Q: The target is a DUF952 domain-containing protein, with this sequence: MTTVVHVAIADDWEAAANIGEYGVSTRGVSVDEAGYVAAVGPAGVQGVLDARYGDIRFAVVVVLLDREALEAGGVVVRADERGGFAIEGAIPLGGAEVLRVVPVERIGGRLRAPSVLD

The starting antibody Fv, numbered sequentially along each chain (H: heavy, L: light, no prefix for the target), is: VH: EVQLVESGGGLVQPGGSLRLSCAASGFTFSKYAMNWVRQAPGKGLEWVSYISKSGKFLYYADSVKGRFTISRDNAKNSLYLQMNSLRAEDTAVYYCARLDSTRYLLISYRKQSYWGQGTLVTVSS VL: DIVMTQSPLSLPVTPGEPASISCRSSQSLRYNKSNYLLDWYLQKPGQSPQLLIYLASNRASGVPDRFSGSGSGTDFTLKISRVEAEDVGVYYCMQDYNGYTFGQGTRLEIK

Modelled complex:
């Protein structure tokens, strides 16, 4: 099982449950513009938080996804050479694709990747 | 019909405490994030606090952080704001508001915004 | 810390004439190619705020088509093509790109 991780604004993630699927690529970029939902391996999460979310006022979550479950459900997941992933479609909610949703805490003014990511 | 009804406002001395309530009806309260927004007399709107639909995610304006606590009871369709260490500059009408997120509207149909009538908090010696 | 700056702060208008209100953000509110996370609210005298425009240019339900929004990036405009007496009140722009920030308000008055 390969875990890929999406960083999300908590409100966007929670609102997606009203619809049954989630379609935000990254902060300020929709899936329809990018063509994918952006993800990284667990080790890359801190880099994304630092690069894109340092000034965020909204609550942030990390969403742990099962790559094989996404692919079995028909969503293409492409790896890039820099340890990132492109999830080429909206993430279905309510199935086996979503492993965990974990809040990101701000410690000393910095968003910190949750320790559960190992 | 969506209704949001605030209560609990009143006159309080500086350093005092007050608890605001908001009763929600006409929608599934547990499906929506909620906000408090205030308006000082003769002034503009200022966002105060947010709580996610589950109650797991909270955030506050810098001006109230550490003094105010937002909470909700989804079983009672109620939103709360506990206000401690009140200051004169906290004097305002406080609105309970459902401010739907626009970041996912490409998947959703239309943005909605619902506000109560407000409750006045006066902080004065 | 996105600052929203409205202009003018006071807008006297003759009924039947157009009105235009400017809102500038301290950083881009771009959500996607066509959409910006900028709303307009109207607060009529003695009332709670009501949503007029969302995503910079979409009219909320029940809003007359004399109201229109436009703009991109950091610069946004609300226009009223023919001001009516019922349009009196304070107009606020609001961003929810990062946190929630209202502009100072523009008071529209009939002169």
């Amino acid at each position: 099982m390969t875990t890929v991780v999406h960083v999300a604004i908590a409100d966007d993630w929670e609102a997606a449950a009203n619809i049954g699927e989630y379609g935000v690529s990254t902060r300020g970029v929709s899936v329809d513009e990018a063509g994918y939902v952006a993800a990284v391996g667990p080790a890359g999460v801190q880099g994304v938080l630092d690069a894109r979310y340092g000034d965020i006022r909204f609550a942030v979550v990390v969403v742990l996804l099962d790559r094989e479950a996404l692919e079995a459900g028909g969503v293409v997941v492409r790896a890039d050479e820099r340890g990132g992933f492109a999830i080429e479609g909206a993430i279905p909610l309510g199935g086996a694709e979503v492993l965990r949703v974990v809040p990101v805490e701000r410690i000393g003014g910095r968003l910190r990747a949750p320790s559960v990511l190992d | 019909e969506v209704q949001l009804v605030e209560s609990g406002g009143g006159l309080v001395q500086p350093g005092g405490s007050l608890r605001l309530s908001c009763a929600a009806s006409g929608f599934t309260f547990s499906k929506y994030a909620m906000n408090w927004v205030r308006q000082a007399p003769g002034k503009g709107l200022e966002w105060v606090s947010y709580i996610s639909k589950s109650g797991k995610f909270l955030y506050y304006a810098d001006s109230v952080k550490g003094r105010f606590t937002i909470s909700r009871d989804n079983a009672k369709n109620s939103l709360y704001l506990q206000m401690n260490s009140l200051r004169a500059e906290d004097t305002a009408v406080y609105y309970c508001a459902r401010l739907d997120s626009t970041r996912y509207l490409l998947i959703s149909y239309r943005k909605q915004s619902y506000w109560g009538q407000g409750t006045l908090v006066t902080v004065s010696s | 810390d996105i600052v929203m700056t409205q202009s003018p702060l006071s807008l006297p208008v003759t009924p039947g004439e157009p009105a235009s209100i400017s809102c500038r953000s301290s950083q881009s509110l771009r959500y996607n190619k066509s959409n910006y996370l900028l709303d307009w609210y109207l607060q009529k005298p003695g009332q709670s705020p009501q949503l007029l425009i969302y995503l910079a240019s979409n009219r909320a339900s029940g809003v007359p088509d004399r109201f229109s929004g436009s703009g991109s990036g950091t610069d946004f405009t609300l226009k009223i093509s023919r001001v009516e007496a019922e349009d009196v009140g304070v107009y606020y722009c609001m961003q929810d790109y990062n946190g929630y920030t209202f502009g100072q308000g523009t008071r529209l008055e009939i002169k």

A: Every structure and binding effect here is a computer prediction, not a measurement.

Q: What happens with H:Y32F and L:Y100P together?

A: This mutant is expected to reduce affinity sharply, and it has no reliable bound structure. H:Y32 in CDR-H1 only grazes N18, while L:Y100 in CDR-L3 rests against F58. Proline removes that aromatic contact and constrains the backbone, a plausible cause, though the edits are not separated.

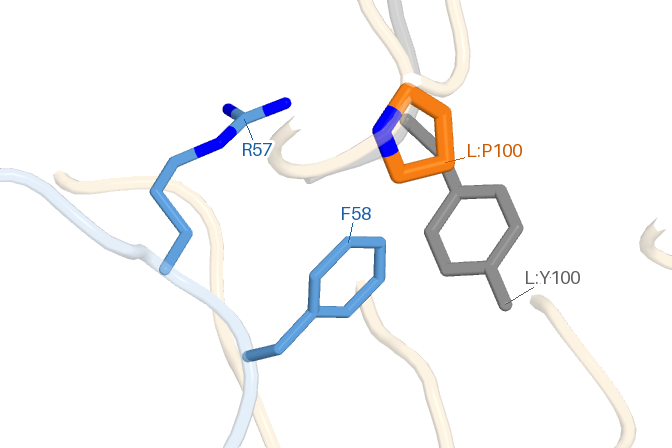
L:Y100P near R57 and F58, with the old side chain gray, the new one orange and target residues blue. The close-ups each come from a single predicted structure, whose polar contacts are dashed; some don't hold up in repeat predictions, and the text doesn't count them.

Q: What about H:S52N, H:Y104N, L:Y31M and L:N98D?

A: A large reduction in affinity is expected, again without a dependable pose. Originally, H:S52 in CDR-H2 brushes E14, H:Y104 in CDR-H3 meets A15, and L:Y31 in CDR-L1 meets S30. L:N98 in CDR-L3 hydrogen-bonds to the backbone of D55 and R57. Aspartate lacks its amide donor and brings negative charge toward D55, but any of these edits could contribute.

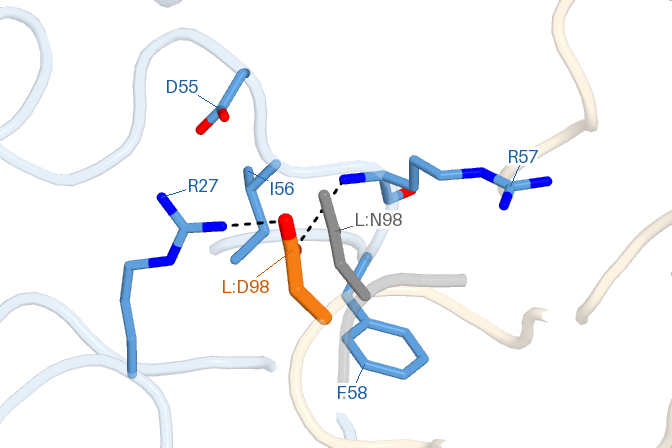
L:N98D with R27, D55, I56, R57 and F58.

Q: And L:N98V alone?

A: That is enough to reduce expected affinity greatly and leave the binding mode unresolved. Asparagine both nestles against I56 and R57 and bonds to that loop's backbone. Valine's branched, nonpolar side chain cannot hydrogen-bond, which suggests the polar contacts matter.

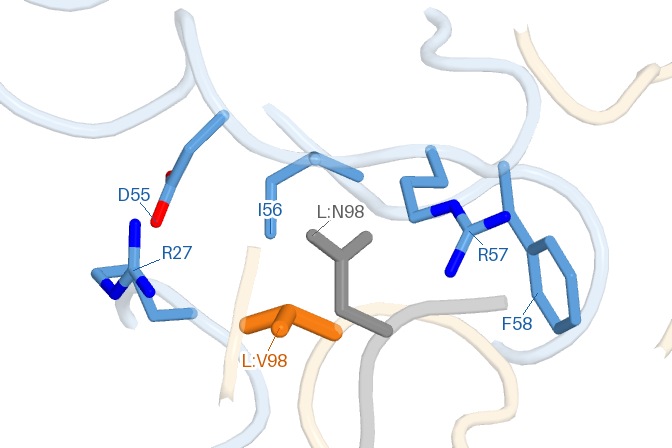
L:N98V with R27, D55, I56, R57 and F58.

Q: How does H:K53Q with H:L105W fare?

A: The pair is expected to enhance affinity, and becomes the parent sequence. In CDR-H2, glutamine keeps lysine's contacts with E14, including the backbone hydrogen bonds, so the positive charge looks dispensable. In CDR-H3, H:L105 has no persistent partner, whereas tryptophan reaches I19, although H:R103 loses some packing against D12. Extra hydrophobic burial may help, but neither edit is tested alone.

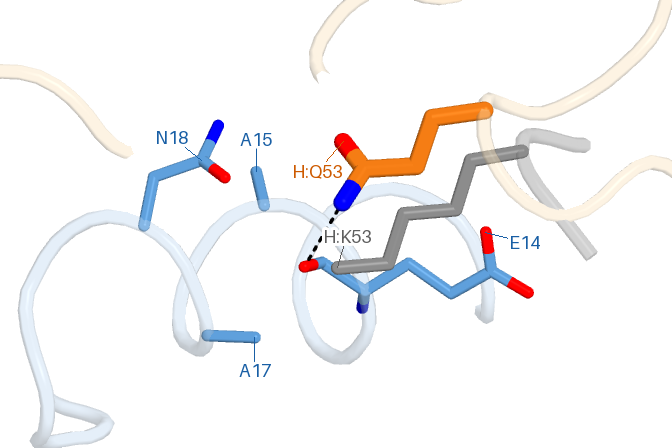
H:K53Q with E14, A15, A17 and N18.

Q: What does H:S54Y do?

A: It is expected to reduce affinity severely, and no trustworthy complex emerges. H:S54 in CDR-H2 hydrogen-bonds to the helix residue E14 through both backbone and side chain. Tyrosine also has a hydroxyl, but probably holds it too far out, on a bulky ring.

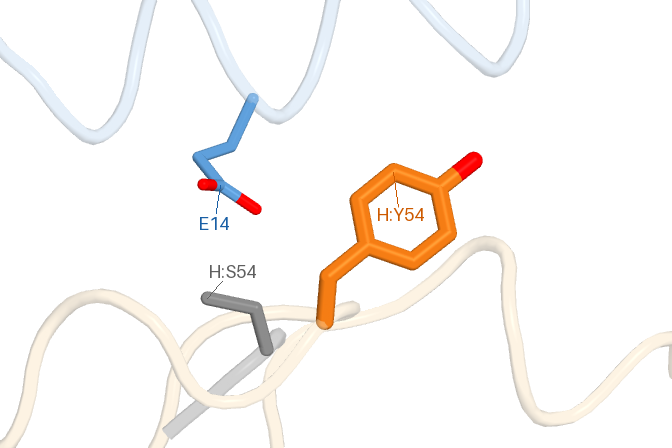
H:S54Y beside E14.

Q: Suppose H:S54R is combined with H:R103Y?

A: Expect a steep reduction in affinity, with no settled pose. Arginine could in principle pair with E14, but it is much longer than serine. Meanwhile, tyrosine cannot replace the salt bridges from H:R103 in CDR-H3 to D11 and D12. Either change could be responsible.

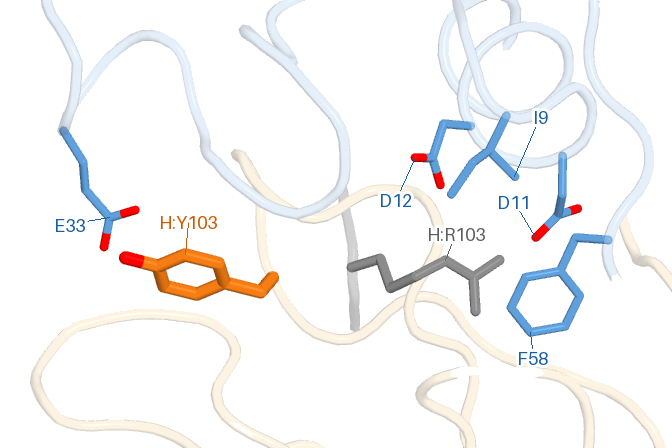
H:R103Y, overlaid on the parent's pose, with I9, D11, D12, E33 and F58.

Q: What about L:N98G?

A: Glycine is expected to reduce affinity substantially. The hydrogen bonds to the D55 and R57 backbone vanish, leaving faint contact with R57 and F58. The framework salt bridge from H:D62 to R57 also goes, so asparagine may help position this target loop.

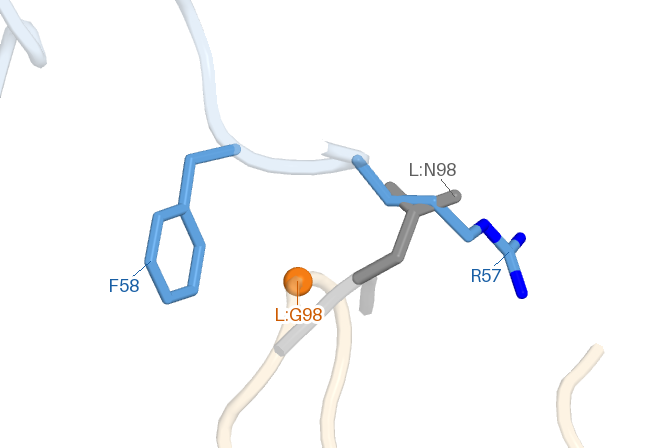
L:N98G near R57 and F58, with the parent overlaid on the mutant's pose.

Q: And H:S54Q?

A: Here the expected reduction in affinity is large. Glutamine makes no lasting target contact, so serine's bonds to E14 are lost. H:R103 regains packing against D12, but H:Y104 loses A16, E21 and V24. Together with tyrosine and arginine, this suggests the position needs a small hydrogen-bonding side chain.

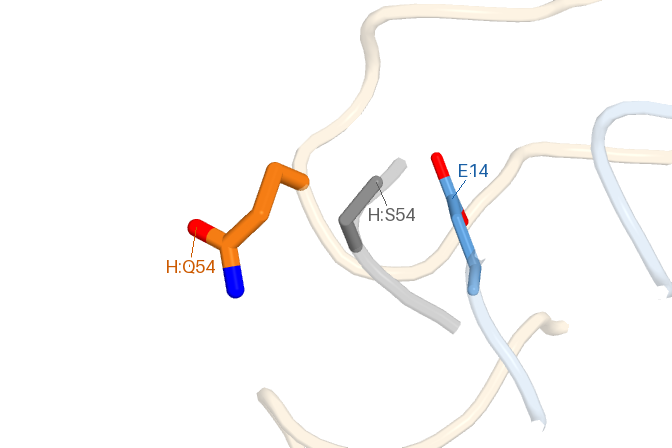
H:S54Q beside E14.

Q: What comes of H:K31R plus L:N32D?

A: Affinity is expected to stay about the same, so the parent sequence stands. In CDR-H1, arginine keeps lysine's contacts with N18 and adds hydrogen bonds. In CDR-L1, aspartate swaps asparagine's hydrogen bond to E33 for one to S30, and sits near E33's like charge. Gains and costs may cancel.

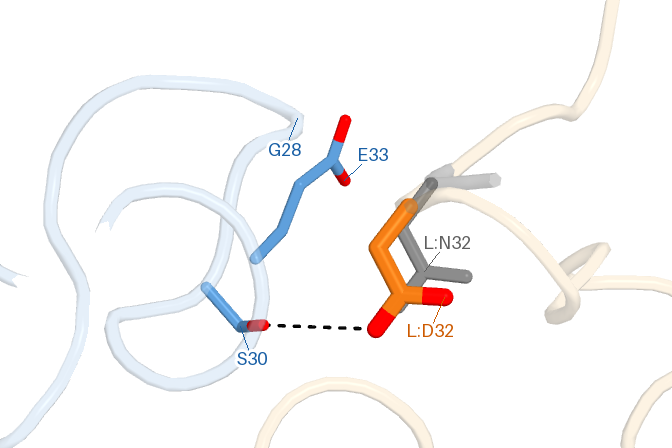
L:N32D with G28, S30 and E33.

Q: How about L:Y97I?

A: This edit is expected to reduce affinity markedly. The CDR-L3 tyrosine only skims R27 and F58, and isoleucine retains just the touch on F58. The salt bridge between H:D62 and R57 disappears too. Such light direct contacts hardly explain the drop, so the ring may support the loop's shape.

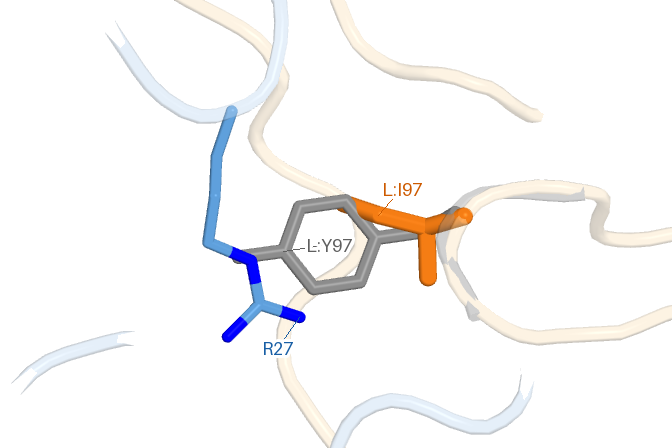
L:Y97I beside R27.

Q: What if H:S52K accompanies H:R103N?

A: Affinity is expected to fall a long way, and the binder finds no convincing pose. In the parent sequence, H:S52 hydrogen-bonds to E14, where lysine may be too long despite its complementary charge. Asparagine gives up H:R103's salt bridges to D11 and D12. The two effects cannot be told apart.

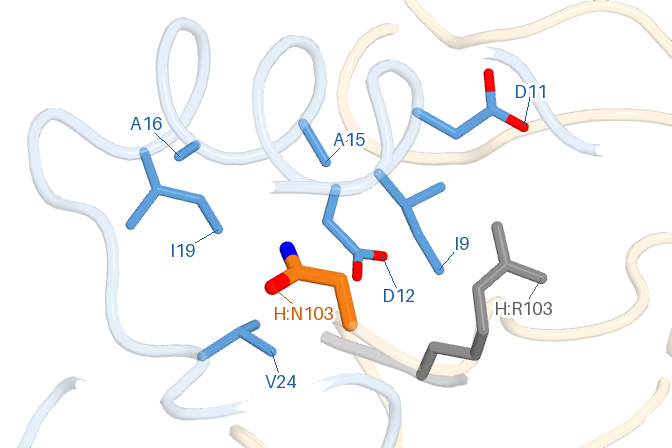
H:R103N with I9, D11, D12, A15, A16, I19 and V24.

Q: What about H:F57Y, H:L106I, L:N32D and L:D96T?

A: Together they are expected to enhance affinity, and all four enter the parent sequence. H:Y57 in CDR-H2 still covers A10, E14, A59 and V61, though no longer P103. H:I106 in CDR-H3 meets I19, where leucine had no stable contact. L:D32 again trades a bond to E33 for one to S30, and position L:96 in CDR-L3 grazes F58 either way. Elsewhere, H:Y59 gains A59 and L:Y31 loses G28. The new hydrophobic contact with I19 may help, but no edit can be credited individually.

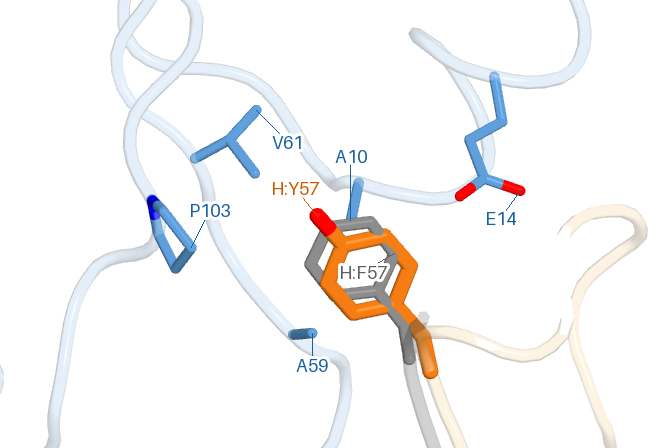
H:F57Y with A10, E14, A59, V61 and P103.

Q: What does L:Y97K do?

A: It is expected to reduce affinity. Like isoleucine, lysine loses the light touch on R27 and keeps that on F58. Other contacts shuffle, with L:D32 losing its bond to S30 and H:Y57 recovering P103. They offer no clear explanation, though both replacements remove the aromatic ring.

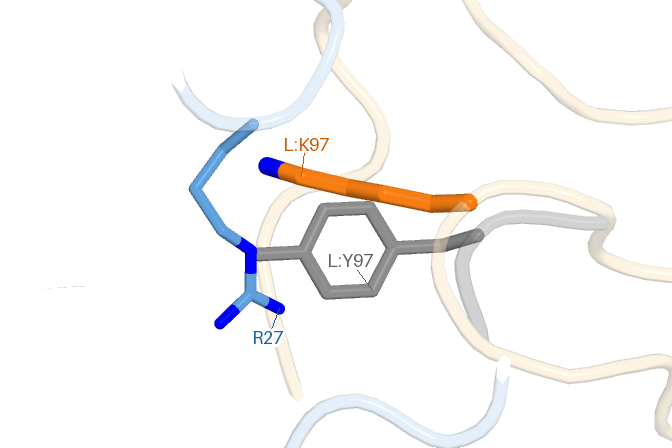
L:Y97K beside R27.

Q: And L:N98Q?

A: A major reduction in affinity is expected. Glutamine keeps the amide but adds a methylene, and it merely brushes R27 and D55 through F58, without the backbone hydrogen bonds. A new contact between H:W105 and Y22 does not compensate. The site seems to need asparagine's reach as well as its chemistry.

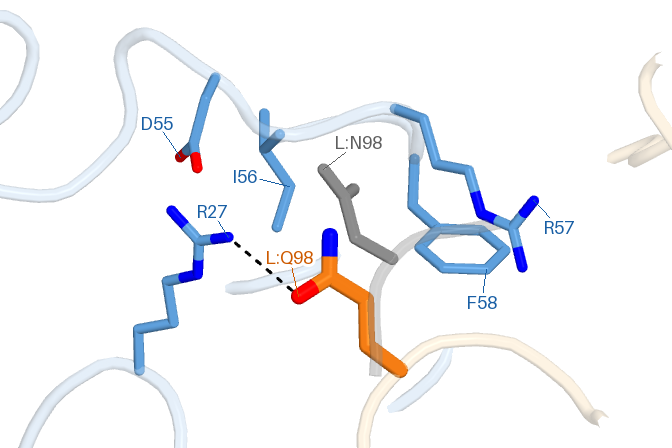
L:N98Q with R27, D55, I56, R57 and F58.

Q: How does H:Y57S with L:T96S turn out?

A: This mutant is expected to reduce affinity. H:S57 scarcely reaches A10, E14 and A59 and misses V61, leaving the ring's patch largely uncovered. Position L:96 keeps its faint contact with F58, while L:D32 loses its bond to S30. The missing ring is the likelier cause, although it is not isolated.

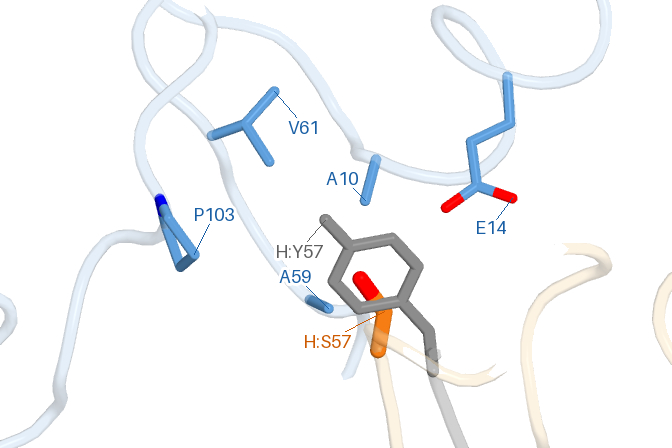
H:Y57S with A10, E14, A59, V61 and P103.

Q: What about H:Y59V?

A: Valine is expected to enhance affinity, and is carried forward. This CDR-H2 position still lies against F58 and A59, but gives up tyrosine's hydrogen bond to the A59 backbone, while L:Y31 regains G28. A compact side chain may fit better, though the contacts alone do not account for the gain.

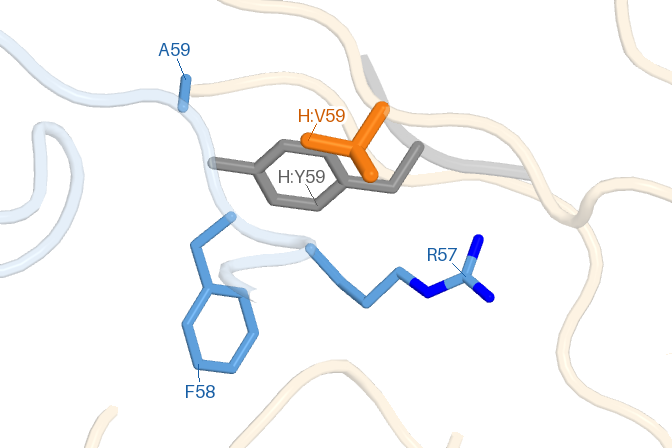
H:Y59V with R57, F58 and A59.

Q: Which design is best overall?

A: That mutant, which carries H:K53Q, H:F57Y, H:Y59V, H:L105W, H:L106I, L:N32D and L:D96T. It has a confidently modelled interface and is expected to enhance affinity greatly over the start. Its sequence is: VH: EVQLVESGGGLVQPGGSLRLSCAASGFTFSKYAMNWVRQAPGKGLEWVSYISQSGKYLVYADSVKGRFTISRDNAKNSLYLQMNSLRAEDTAVYYCARLDSTRYWIISYRKQSYWGQGTLVTVSS VL: DIVMTQSPLSLPVTPGEPASISCRSSQSLRYDKSNYLLDWYLQKPGQSPQLLIYLASNRASGVPDRFSGSGSGTDFTLKISRVEAEDVGVYYCMQTYNGYTFGQGTRLEIK

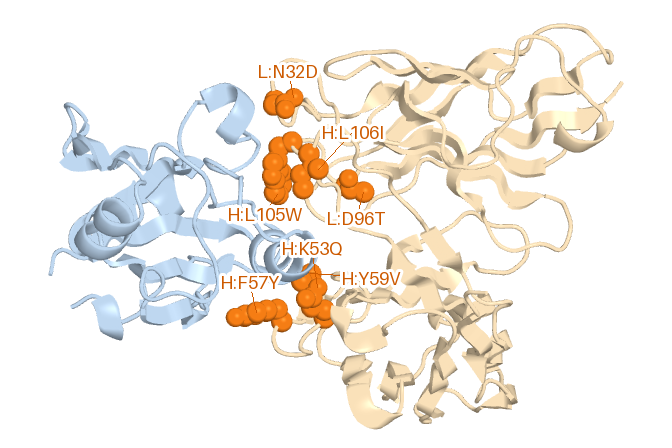
The final complex, with the target pale blue, the binder pale orange and side chains that differ from the start as orange spheres.

Q: What does this target want from a binder?

A: The predictions favor short, well-placed polar side chains at two sites: asparagine at L:98 for the backbone of D55 and R57, and serine at H:54 for E14, supported by H:S52. They also favor complementary charges, with H:R103 facing D11 and D12, H:D62 and L:D1 facing R57, and L:R30 facing E33, although none of these is tested alone.

Around them, the preferred design has hydrophobic cover: an aromatic ring at H:57 over A10, A59 and V61, H:V59 and L:Y100 against F58, H:W105 against G23 and V24, and H:I106 against I19.

The models argue against enlarging H:S54, substituting L:N98 even with glutamine, or replacing L:Y97 despite its slight contact. Less certainly, since these come from combined edits, they disfavor shrinking H:Y57, removing the charge of H:R103, or putting proline at L:100.